Q: What is the target, and where does the binder sit?

A: The target is ribosomal RNA small subunit methyltransferase E. The site combines an exposed strand edge, a hydrophobic patch and loops rich in charged residues. All structures and binding effects here are model predictions, with no assay behind them.

Q: The target sequence is: MQFVYHSHAGEETLHVDVKAYEHLFKVRRIGIGMTLFWRNAVDDILYEYVIESIGKKEALLRLTHPTYAPVFSARSLHVGWSIVDPKIVEKTLPMLNELGVEKMTFFYAEFSQKQFKLDRERMERIVINSSQQCGRSRLMRFEMLPNLKAFLSAYPEATIIDFSERKLTAHDDVRTLVVGPEGGFSDKERAMFDAHRILGLSCSSILRSETAVTAAVSKILA

The starting minibinder, 63 residues long, is: LSFNLVLKVLEPNDKGQKKMELTIVVNGKETKRIILMSEYKRILAALVAIGEAVREINRAAAD

What does V6→S do in the binder's first strand?

A: It ranks far higher and becomes the current lead. Valine only grazes target P66 and T67, whereas serine settles against T67. A small polar side chain may suit that threonine neighbour better.

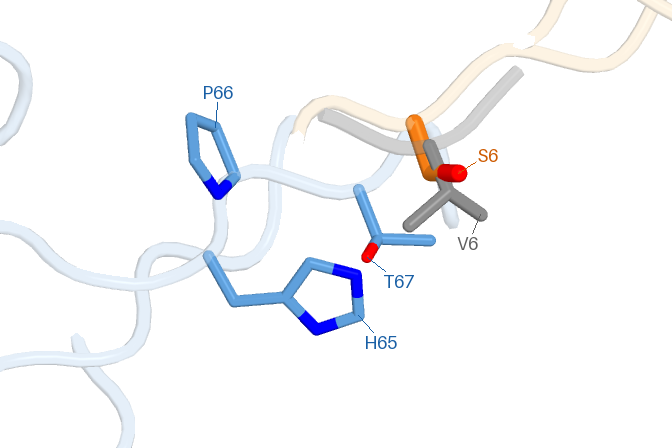
V6→S beside target H65, P66 and T67, with the old side chain gray, the new one orange and target residues blue. In every panel, a dashed line is a polar contact in that particular model; the text follows the consensus of the predictions, so the two can differ.

Q: What about K18→N, in a binder loop?

A: This mutant ranks lower, so K18 stays. Lysine forms a salt bridge with target E12, while the shorter, neutral asparagine finds no steady partner. The bridge from binder K41 to target E11 also disappears, suggesting a cost from lost charge pairing.

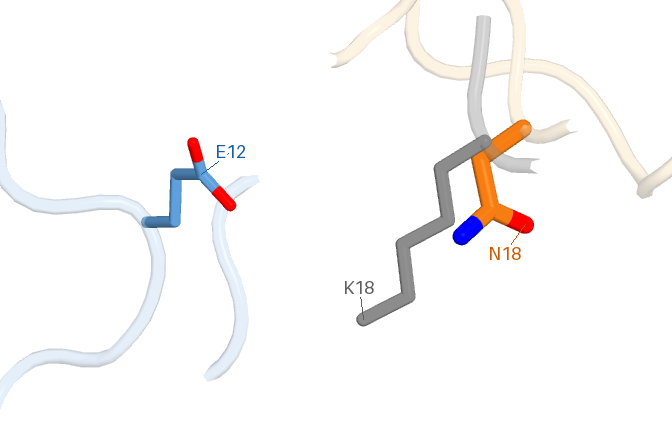
K18→N with target E12.

Q: And L7→F, in the first strand?

A: It is predicted to weaken binding and is set aside. Both residues lie against target P66 and share a backbone hydrogen bond with it. Contacts shift elsewhere: binder L47 gains one with target Y68, for instance, while binder Y40 loses its hydrogen bond to the target G10 backbone. The losses may outweigh the gains.

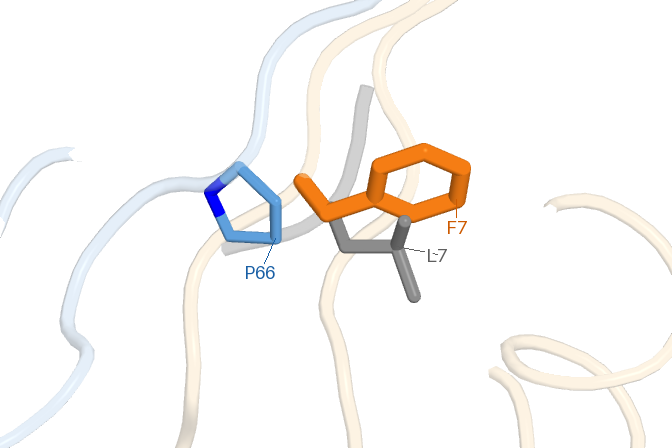
L7→F with target P66.

Q: How does L5→F + K41→R fare, changing strand and helix together?

A: It ranks far higher, and both mutations join the current lead. Phenylalanine keeps the backbone hydrogen bond and packing with target Y68 and also reaches target I45. Arginine gives up lysine's salt bridge with target E11. Fuller coverage of the hydrophobic patch is a plausible explanation, though this pair does not separate the effects.

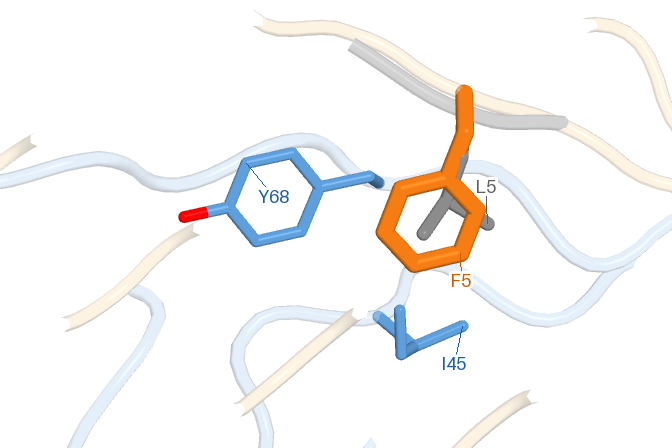
L5→F with target I45 and Y68.

Q: What happens with F5→Y + S6→A + K18→L?

A: Predicted binding weakens sharply, and the current lead stands. The mutant has no reliable placement on the target, so its contacts cannot be read. It adds a hydroxyl to the ring facing target I45, removes one beside target T67 and deletes the charge paired with target E12. Any of these could contribute.

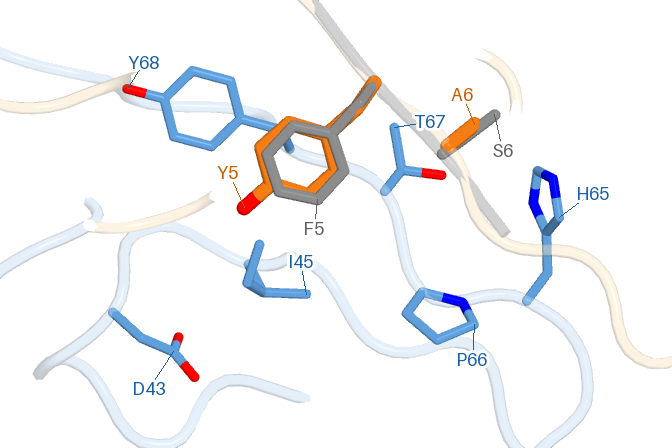
F5→Y + S6→A laid onto the earlier design's pose, with target D43, I45, H65, P66, T67 and Y68.

Q: And L7→F + L44→R + D63→R, spanning strand, helix and tail?

A: This ranks higher, and all three are carried forward. Binder R44 retains leucine's packing with target I45 and Y47 and adds hydrogen bonds to Y47 and the target G10 backbone. Arginine can do both because its hydrocarbon stem ends in a polar tip. Binder F7 keeps the contacts with target P66, while binder R63 replaces a salt bridge to target R175 with packing between like charges. R44 looks the likeliest contributor, especially as F7 alone ranks lower in the earlier setting, but it is not isolated.

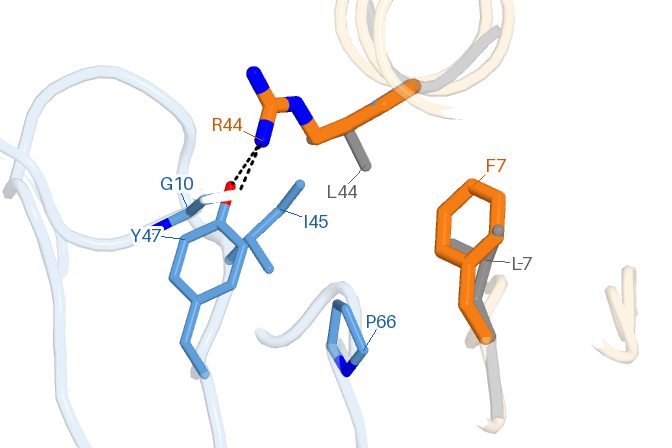
L44→R + L7→F with target G10, I45, Y47 and P66.

Q: What comes of K8→R + M37→Y + R44→K?

A: The mutant ranks lower and is dropped. Binder R8 makes closer contact with target H65, and binder Y37 rests against target E12 as methionine does. Lysine at 44 still hydrogen-bonds to target Y47 but loses the packing there and the bond to target G10, which may explain the decline.

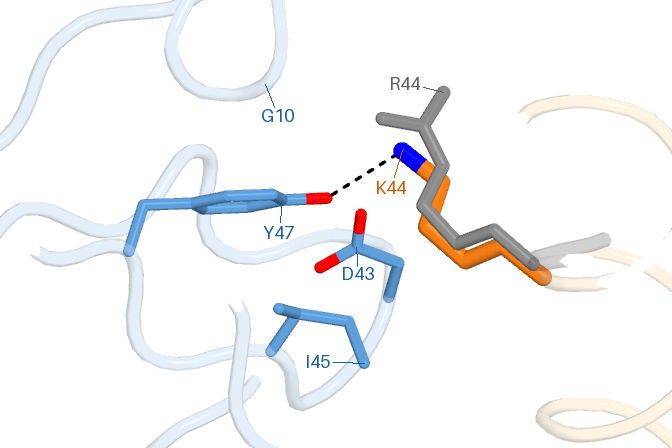
R44→K with target G10, D43, I45 and Y47.

Q: How about R41→L + R44→E, both in the helix?

A: It ranks far lower, so neither is kept. Binder L41 only brushes target G10. Glutamate at 44 preserves the contacts with target I45 and Y47 but brings negative charge close to target D43. Binder positions 40 and 44 both lose their hydrogen bonds to G10. Repulsion and lost bonding probably act together.

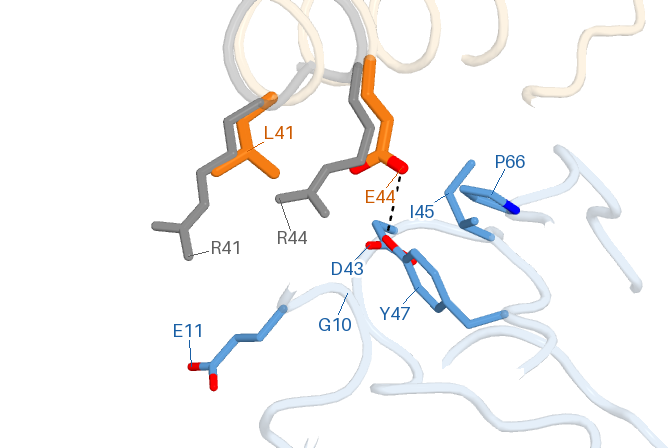
R44→E + R41→L with target G10, E11, D43, I45, Y47 and P66.

Q: What does R55→M do, further along the helix?

A: The ranking is about the same, and R55 stays. Methionine keeps the contact with target F72. It loses a salt bridge to target D44 but also removes a positive charge near target R138, so the effects may cancel.

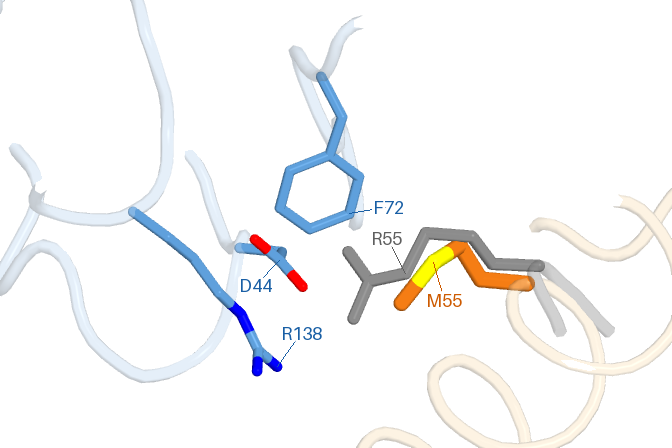
R55→M with target D44, F72 and R138.

Q: And R41→K on its own?

A: Predicted binding is essentially unchanged, and the current lead keeps R41. Lysine restores the salt bridge with target E11 to no evident benefit. This points to F5 as the source of the earlier gain from L5→F + K41→R.

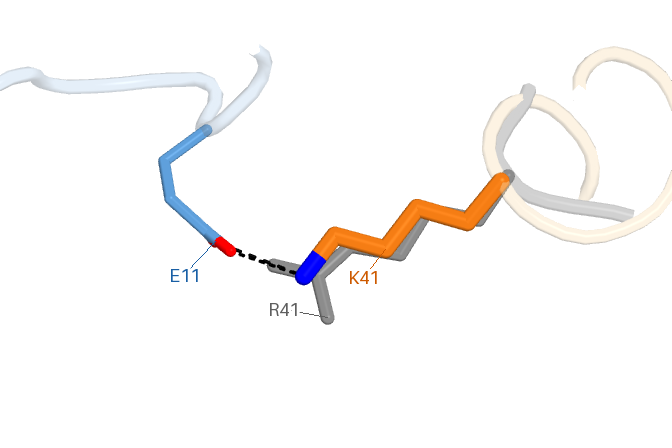
R41→K with target E11.

Q: Where does F5→L + M37→K rank?

A: Far lower, leaving the current lead in place. Binder K37 gains a salt bridge with target E12, but leucine at 5 no longer reaches target I45. Binder V9 and Y40 also lose contact with target L63, and Y40 loses its bond to target G10. That fits a need for phenylalanine at 5, although K37 may share the blame.

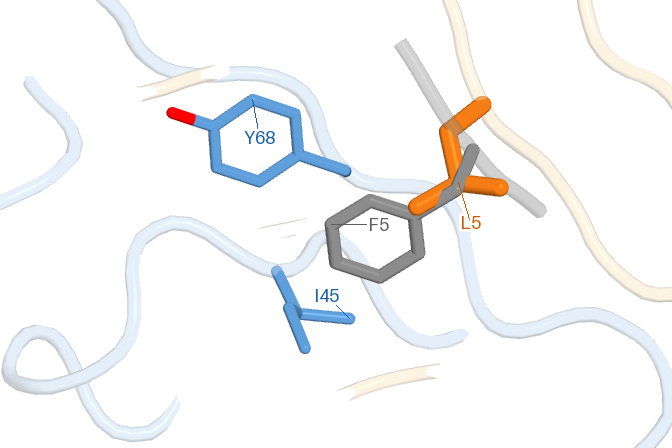
F5→L with target I45 and Y68.

Q: What about N4→D + R44→K + E52→R?

A: It is predicted to weaken binding and is not kept. Binder position 4 hardly meets target Y68 either way. Lysine at 44 again lacks the bond to target G10. Binder R52 hydrogen-bonds to the target V42 backbone but turns a salt bridge with target R138 into a like-charge encounter. Either helix mutation could account for the result.

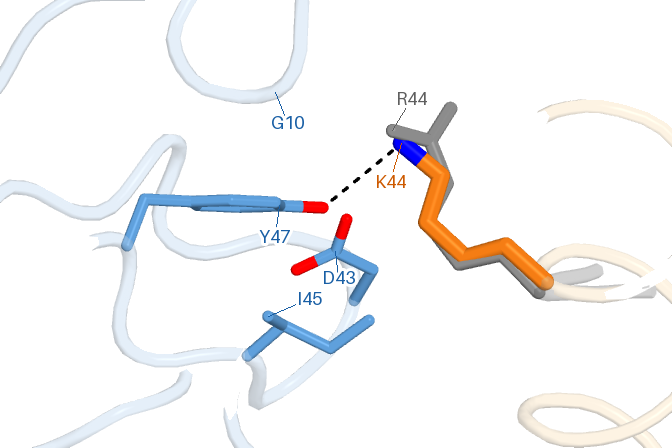
R44→K with target G10, D43, I45 and Y47.

Q: How does E52→S compare?

A: It ranks about level, so E52 remains. Serine replaces the salt bridge and packing with a hydrogen bond to the same target residue, R138. A neutral polar partner appears sufficient there.

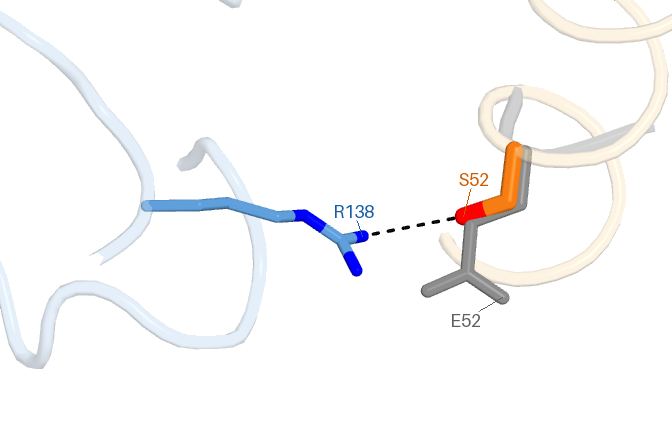
E52→S with target R138.

Q: And V9→W, in the first strand?

A: Binding is predicted to weaken greatly, so valine stays. Valine nestles against target L63 and T64 and makes a backbone hydrogen bond to T64. Tryptophan retains only the L63 contact, and binder M20 loses touch with target P66. The bulky ring probably pries this end of the strand pairing apart.

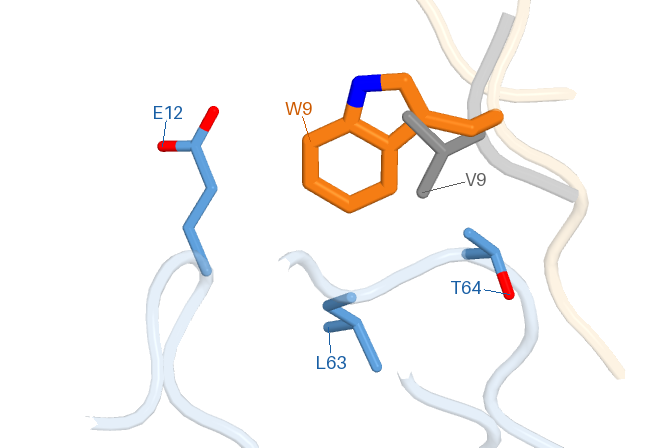
V9→W with target E12, L63 and T64.

Q: What does N4→H do in the same strand?

A: The ranking hardly moves, and N4 is retained. Histidine adds a hydrogen bond to the backbone of target Y68, which asparagine only skims, and binder F3 gains contact with Y68. The contacts do not explain why these additions bring no benefit.

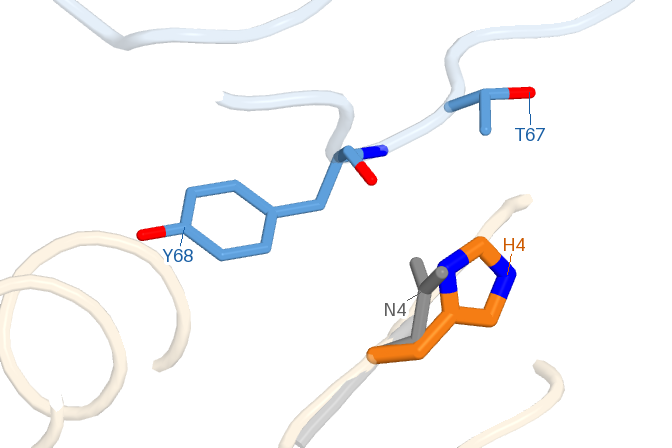
N4→H with target T67 and Y68.

Q: Which design comes out best overall?

A: The current lead, carrying L5→F + V6→S + L7→F + K41→R + L44→R + D63→R. It ranks far higher than the start and has a confidently predicted interface.

Its sequence is: LSFNFSFKVLEPNDKGQKKMELTIVVNGKETKRIILMSEYRRIRAALVAIGEAVREINRAAAR

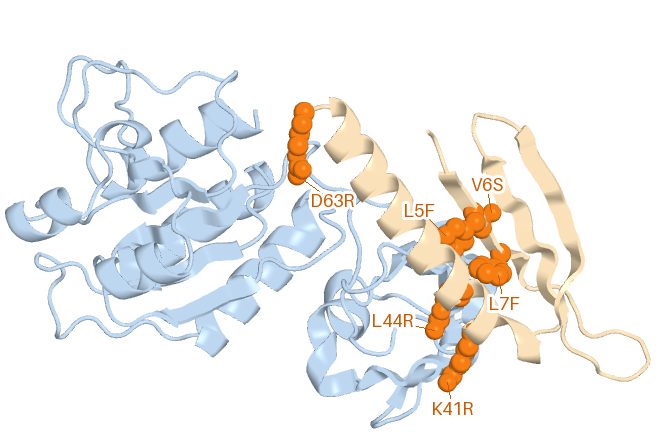
The whole final complex, with the target pale blue, the binder pale orange and side chains that differ from the start as orange spheres.

Q: What does this target want from a binder?

A: The predictions favor a strand whose positions 5, 7 and 9 pair through the backbone with target Y68, P66 and T64. That strand does best with phenylalanine at 5 reaching target I45, a small serine at 6 and a compact valine at 9. In the helix, they favor Y40 and R44, which combine hydrophobic packing with hydrogen bonds to target G10, and in the loop, K18 opposite target E12. Binder positions 4, 41, 52 and 55 each tolerate a substitution.

They argue against bulk at 9 and losing the charge at 18. From combined mutations, and so less certainly, they also disfavor leucine at 5 and lysine or glutamate at 44.